Reshaping a minibinder against a Streptomyces DUF6624 protein

The starting design was a 93-residue minibinder of three helices and three strands, set against a DUF6624 domain-containing protein from Streptomyces. Its strands lay across a mostly helical surface, and its second helix supported one edge. All structures and outcomes here were computed, and none rests on a binding measurement.

Target sequence: MRITTAPTTRTSGGPENRGLALELLRCMWRAQEAGTSVPRTNAASAVVSEMFAENSEVLRKIIAEHGWPGHSLVGERAAQAAWYIAQHCSDSALQDRALCLMEEAVHKADVNPEHYALLADRVCFNRRQSQRFGTLYVPDSDGRLVLYQVREAARLDDRRRALGLGPHGEYEAALNKWDARFNSRP

Starting binder: MLKKVLEKTLKIADSGSKEEIAEGMKELKKEKKELKENKDEKYYVENAYISPSEMNFSLDILDSDTEEVEFSFSPRTEEEFKKEIEKFLKEIE

Folding the sequences together gives this model.
């Protein structure tokens, strides 16, 4: 059996870069696998928390040795994994560092601008500040997703366009489709 | 076994509730493990992630011998996810 139509991306470097890419992917895969189960005991919760801490340490070490693992170093899929680790970690210092590094990298097209926008808005939310790109929605009392407060809302699409993102209305329509499907009952 | 795992992934992606997705993912975890442990299979599914609320759908297929990524994609919509899997299933028939 041969897989011939997949969008496959190999890293741009030698064996070390492929190793970094796989290490990042394994972090994202185990985090996503853990997210499909809710821990039922303190022991199970502690195991999941330790896994997230291990993911953070992997990313921290890579940043220290190589800088941000962008598309050019590890390929697009593994760069997504690096963003995923930062997006879901509990270490605010790592999130802040990642955001700064991704801001530099996005100007070189070395990270996906949508991943940058998602992390930026997560950091804003964690700081209780208005978000920049309109990517974050929070549930109301009925469980419906409501847009978290947006900085200078009249300029939202200007900020998104400057980053290379599509109109916010298209993003919201896609999210509302899923919100309506799963939240159609009170 | 690969085809069966992918068909299960499609069924889960077509689920009507968060609870059906969660239950399907538990079953899928077992089937992915069985596929990975099967020495006769050239490929295995390391990751099949379905999270509509995150707009995050992922499929990662590795070569059993090299453990290199053979097929990997992560679209933002259920529709793109199902379309790519269906296309892939037709190609391996």
């Amino acid at each position: 059996m041969r897989i011939t139509t997949a969008p496959t991306t190999r890293t741009s470097g030698g064996p070390e870069n492929r190793g970094l890419a796989l290490e990042l992917l394994r972090c994202m895969w185990r985090a996503q696998e853990a997210g499909t189960s809710v821990p039922r005991t303190n022991a199970a919760s502690a195991v999941v928390s330790e896994m997230f801490a291990e993911n953070s340490e992997v990313l921290r070490k890579i940043i220290a040795e190589h800088g941000w693992p962008g598309h050019s170093l590890v390929g697009e899929r593994a760069a997504q994994a690096a963003w995923y680790i930062a997006q879901h970690c509990s270490d605010s210092a790592l999130q802040d560092r990642a955001l700064c590094l991704m801001e530099e990298a996005v100007h070189k097209a070395d990270v996906n601008p949508e991943h940058y926008a998602l992390l930026a808005d997560r950091v804003c939310f964690n700081r209780r500040q208005s978000q920049r790109f309109g990517t974050l929605y929070v549930p109301d009392s009925d469980g419906r997703l409501v847009l978290y407060q947006v900085r200078e809302a009249a300029r939202l699409d200007d900020r998104r366009r400057a980053l290379g993102l599509g109109p916010h209305g298209e993003y919201e329509a896609a999210l509302n489709k899923w919100d309506a499907r799963f939240n159609s009952r009170p | 076994m690969l085809k069966k795992v992918l068909e299960k992934t499609l069924k889960i992606a077509d689920s009507g509730s968060k609870e059906e997705i969660a239950e399907g993912m538990k079953e899928l975890k077992k089937e992915k493990k069985e596929l990975k442990e099967n020495k006769d299979e050239k490929y295995y599914v390391e990751n099949a992630y379905i999270s509509p609320s995150e707009m995050n759908f992922s499929l990662d297929i590795l070569d059993s011998d090299t453990e290199e990524v053979e097929f990997s994609f992560s679209p933002r919509t259920e529709e793109e996810f199902k379309k790519e899997i269906e296309k892939f299933l037709k190609e391996i028939e």

On one side, binder Glu46, Asn47, Asp60 and Leu62 gathered around target Trp29. On the other, binder Pro52, Met55 and Phe57 covered a hydrophobic patch that included target Tyr171, Leu175, Trp178 and Phe182. Salt bridges joined binder Asp60 to target Arg77 and binder Arg76 to target Glu114.

Relative to the starting design, the variant with K26L and E46I was predicted to bind far worse. Binder Leu26 removed a positive charge near target Arg40, and Ile46 still touched target Trp29. Neither looked harmful locally, but the binder shifted and lost contacts from Pro52 to target Trp178 and from Met55 to target Tyr171.

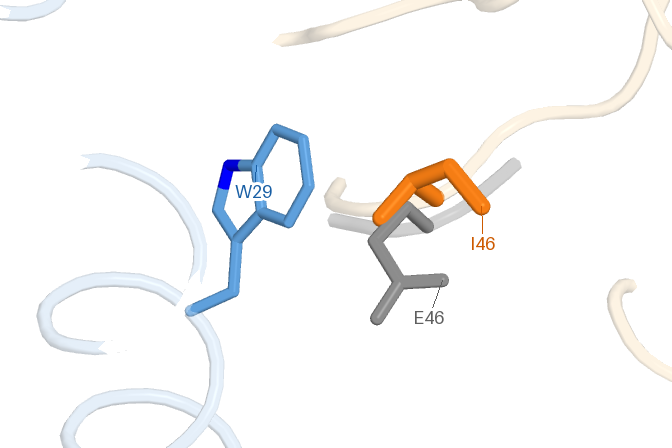
E46I beside target Trp29, with the old side chain gray, the new one orange and target residues blue. These views use one predicted model apiece and draw its polar contacts as dashes; some don't hold up in repeat predictions, and the text doesn't count them.

Upon substitution with K18W, E54V and D60V, the complex was predicted to form far less readily. No reliable placement emerged. Binder Asp60 had hydrogen-bonded to target Trp29 and paired with target Arg77. Valine can do neither, which makes it a plausible culprit, though the other two substitutions were not cleared.

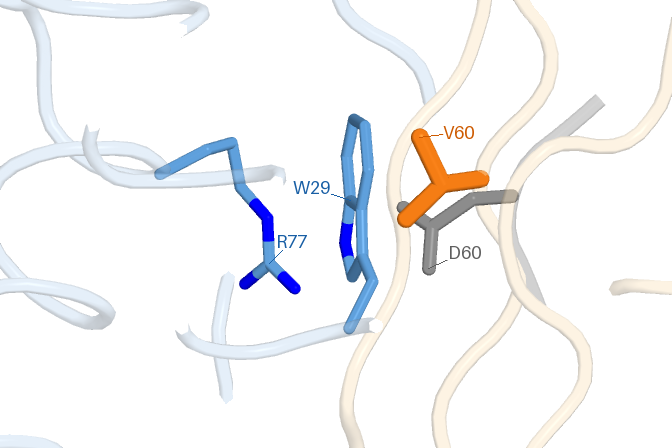
D60V with target Trp29 and Arg77.

The predicted affinity with Y49R, F57L and F88M trailed that of the starting design. Binder Arg49 hydrogen-bonded to the backbone of target Gln32 but gave up the tyrosine's contact with target Thr36. Leu57 and Met88 kept their target partners, Trp178 and Ile3, though these nonaromatic replacements may have covered them less well.

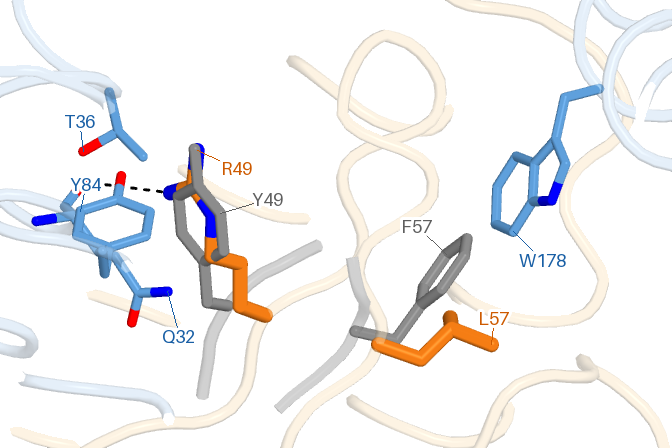
Y49R and F57L with target Gln32, Thr36, Tyr84 and Trp178.

N47M, P52Y and R76F together gave a large predicted impairment. Binder Tyr52 added a backbone hydrogen bond to target Trp178, and Phe76 reached target Tyr171. However, Met47 lost the hydrogen bond to target Gln32, Phe76 could not form the salt bridge to target Glu114, and the binder moved. The added hydrophobic surface apparently did not repay the polar losses.

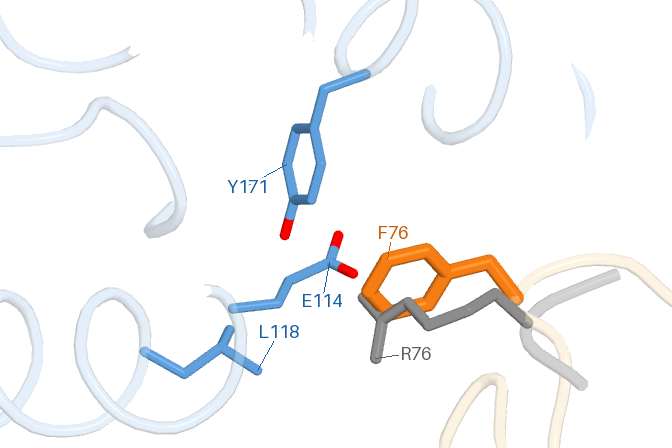
R76F among target Glu114, Leu118 and Tyr171.

Predicted binding under Y43R, N56S and R76E was severely impaired, and the complex had no dependable arrangement. Binder Glu76 would set a negative charge where arginine had paired with target Glu114, so repulsion was a reasonable suspect. Replacing binder Tyr43, which had rested against target Ile3, could also have mattered.

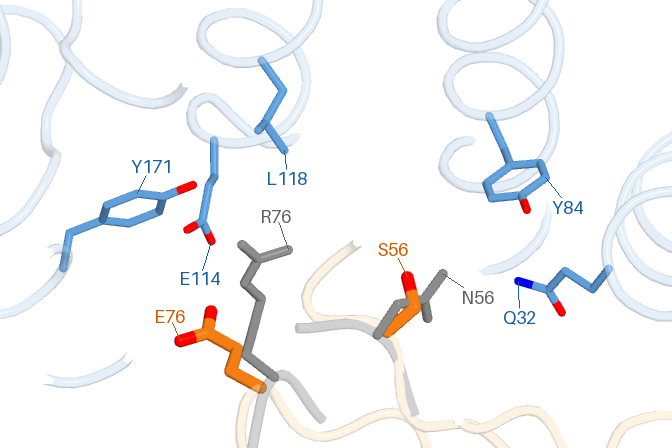
R76E and N56S laid onto the earlier design's pose, with target Gln32, Tyr84 and Glu114.

Compared with the starting design, still the best design so far, L59Q and F71Y were expected to bind far worse. The binder could not be placed with confidence. Its Leu59 had only grazed target Arg77, while Phe71 had touched target Ala6. Both replacements added polar groups, perhaps disturbing the binder's own packing, but the contacts did not settle this.

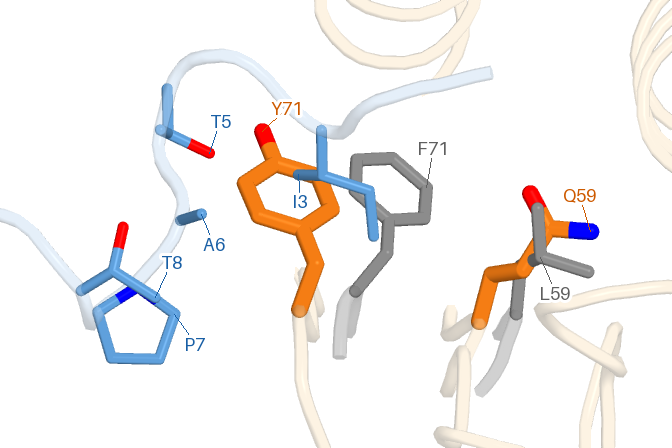
F71Y and L59Q with target Ile3, Thr5, Ala6, Pro7 and Thr8.

With S53M and F71L, the complex was predicted to form more readily, and this variant became the best design so far. Binder Ser53 had scarcely reached target Leu175, whereas the long, flexible methionine lay against target Leu175, Asp179 and Phe182. Leu71 made no lasting target contact. Better coverage of the hydrophobic patch was the likelier explanation, although the substitutions were not tried separately.

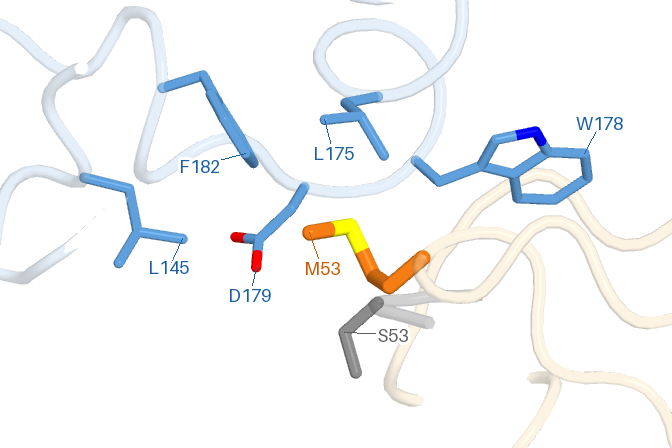
S53M with target Leu175, Trp178, Asp179 and Phe182.

The predicted affinity conferred by S58E, F73M and R76K exceeded that of the best design so far, and all three were carried forward. Binder Ser58 had by then been only brushing the target. The longer glutamate hydrogen-bonded to target Gln32 and Gln80 and formed a salt bridge with target Arg77, a good chemical match for this polar cluster. Binder Lys76 preserved the pairing with target Glu114, and Met73 stayed peripheral. The binder also shifted, bringing its Ile50 against target Trp178.

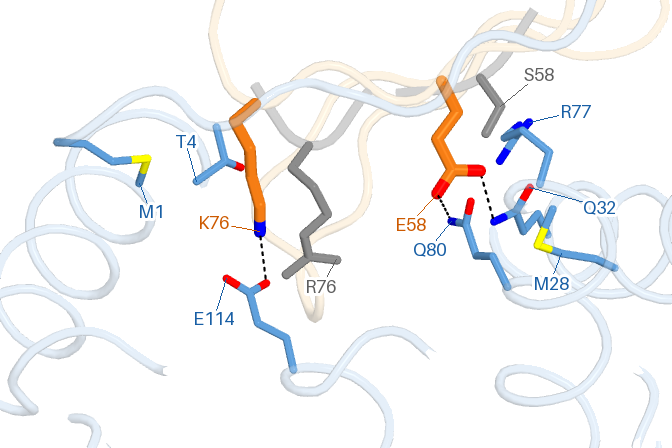
S58E and R76K with target Gln32, Arg77, Gln80 and Glu114.

Adding E54L, N56T and P75F brought a predicted improvement, and these were kept too. Binder Glu54 had come to hydrogen-bond with target Gln80 and His115. Leucine gave up those bonds but nestled against both residues and target Trp83, suggesting that a nonpolar shape suited the spot. Binder Phe75 reached target Thr4 and Thr5, while Thr56 made little contact.

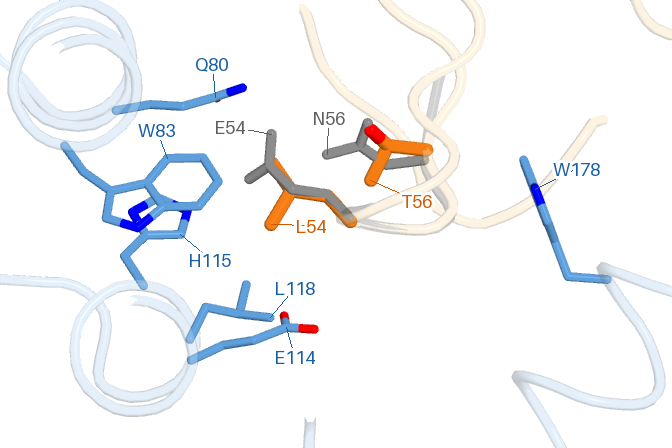
E54L and N56T with target Gln80, Trp83, His115 and Trp178.

Under S72T and S74Y, predicted binding was greatly impaired. Both binder serines had lain against target Arg77, with Ser72 hydrogen-bonding to it. Thr72 bonded to the backbone of target Ala6 instead, and Tyr74 reached target Thr4 and Glu76. The binder moved, and its Lys29 and Lys32 lost their salt bridges to target Glu33. The extra bulk may have levered it out of position.

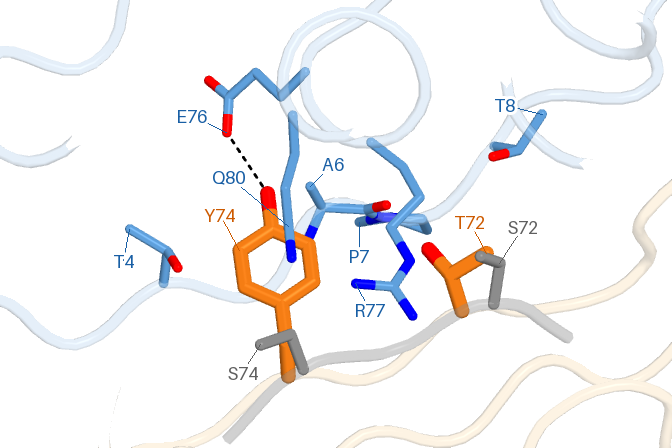
S74Y and S72T with target Thr4, Ala6, Glu76 and Arg77.

Relative to the best design so far, M55F and F75V were predicted to bind about the same and were not adopted. Binder Phe55 touched target Tyr171, Ala174, Leu175 and Trp178, just as methionine had. Val75 lost the contacts with target Thr4 and Thr5. Either those mattered little or Phe55 made up for them.

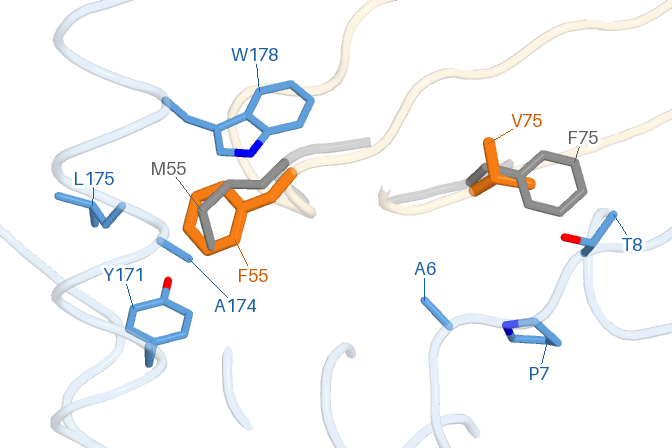
M55F and F75V with target Ala6, Pro7, Tyr171, Leu175 and Trp178.

Upon introducing S15E, V69Y and E70W, the complex was expected to form much less readily. Binder Glu15 remained marginal, while Tyr69 met target Arg2 and Thr4, and Trp70 met target Ala6 and Leu25. These new contacts came with a shift that separated binder Ser72 and Ser74 from target Arg77 and broke the salt bridge from binder Lys32 to target Glu33. Large rings here seemed to compete with the established fit.

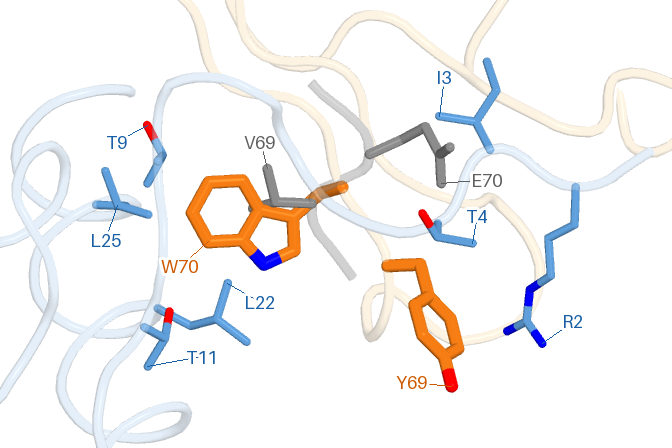
V69Y and E70W, with the old binder laid onto the new pose, near target Arg2, Thr4, Leu22 and Leu25.

The affinity computed for K18E with E84I fell far below that of the best design so far. Binder Lys18 had lain along target Phe182 and Asn183, with a backbone-to-backbone hydrogen bond to Phe182. With the shorter, oppositely charged glutamate, only the Asn183 contact remained and the binder shifted. Binder Ile84 hardly met the target, so position 18 was the more visible suspect.

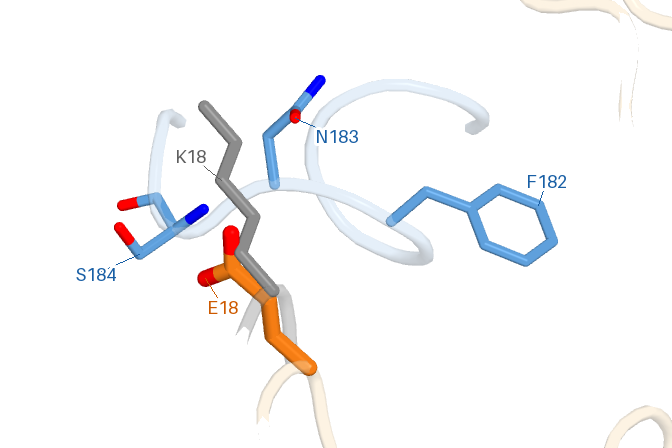
K18E beside target Phe182, Asn183 and Ser184.

G16Q, I21V and V69I amounted to a probable wash in predicted binding and were left behind. Binder Gln16 stayed peripheral, Val21 retained the contact with target Phe182, and Ile69 settled against target Leu22. Elsewhere, binder Ser51 gained a backbone hydrogen bond to target Trp178 as Tyr49 lost touch with target Thr36, so small gains and losses may have canceled.

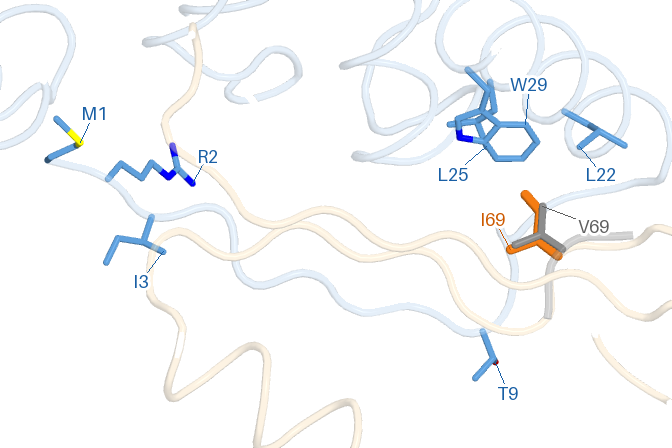
V69I with target Leu22, Leu25 and Trp29.

Binding under E46M, L54I and L62M was predicted to be impaired. Both new binder methionines still touched target Trp29. Ile54, which branches closer to the backbone than leucine, kept target Gln80 and Trp83 but no longer reached His115. That loss may have contributed, along with a broken salt bridge between binder Lys32 and target Glu33.

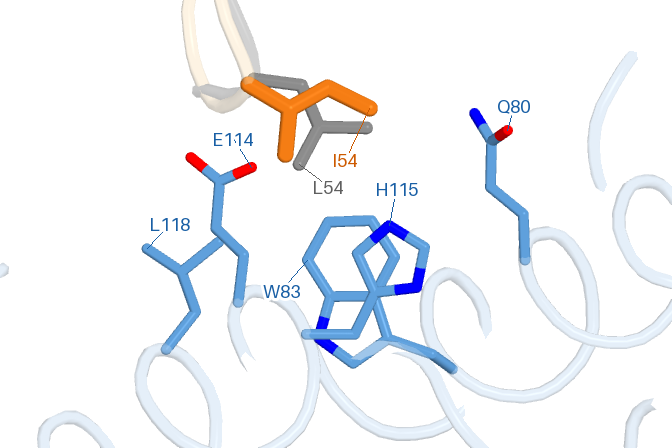
L54I among target Gln80, Trp83 and His115.

Against the best design so far, L62M with M73Y was predicted to bind worse. Binder Met62 again kept its contact with target Trp29, and Tyr73 only skimmed target Ile3 and Arg77. The binder shifted, drawing its Leu54 away from target His115. Both variants containing L62M fared worse, which cast suspicion on it without isolating it.

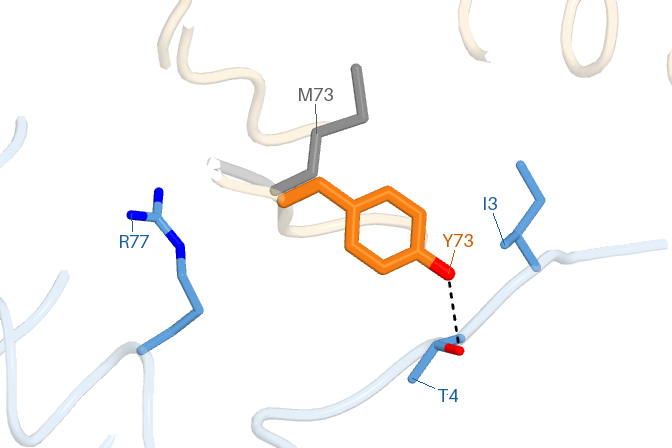
M73Y near target Ile3, Thr4 and Arg77.

The best design overall carried S53M, E54L, N56T, S58E, F71L, F73M, P75F and R76K. It was predicted to bind far better than the start, with a confidently modelled interface. Its Met53 ended up against target Trp83, Gln87 and Leu118, having left its earlier partners.

Final binder: MLKKVLEKTLKIADSGSKEEIAEGMKELKKEKKELKENKDEKYYVENAYISPMLMTFELDILDSDTEEVELSMSFKTEEEFKKEIEKFLKEIE

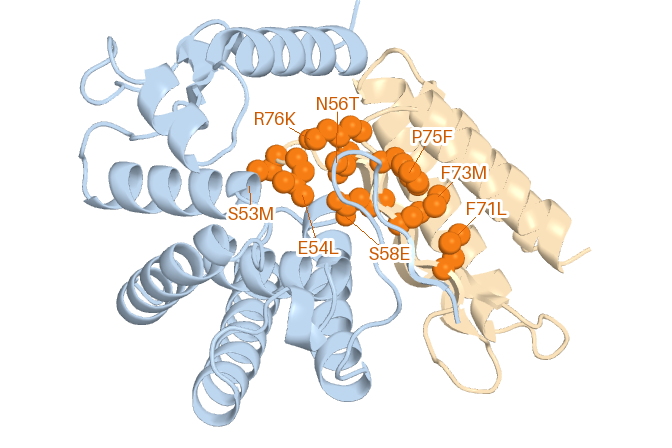
The whole final complex, with the target pale blue, the binder pale orange and side chains that differ from the start shown as orange spheres.

For this target, the predictions favored two hydrophobic contact areas beside a well-matched polar center. Binder Ile50, Phe57 and methionine or phenylalanine at 55 covered the patch around target Trp178, while binder Met53 and Leu54 covered the area around target Trp83. In the center, they favored acids at binder positions 58 and 60 facing target Arg77, small serines at 72 and 74, and Asn47 bonding to target Gln32, with Leu62 against target Trp29. At the edges, they favored a positive residue at binder position 76 for target Glu114, lysines at 29 and 32 for target Glu33, and Lys18 along target Phe182. Since every substitution came with others, the warnings remain inferences: avoid removing those charges, placing bulky aromatics at binder positions 69, 70 or 74, or gaining peripheral contacts at the expense of the central ones.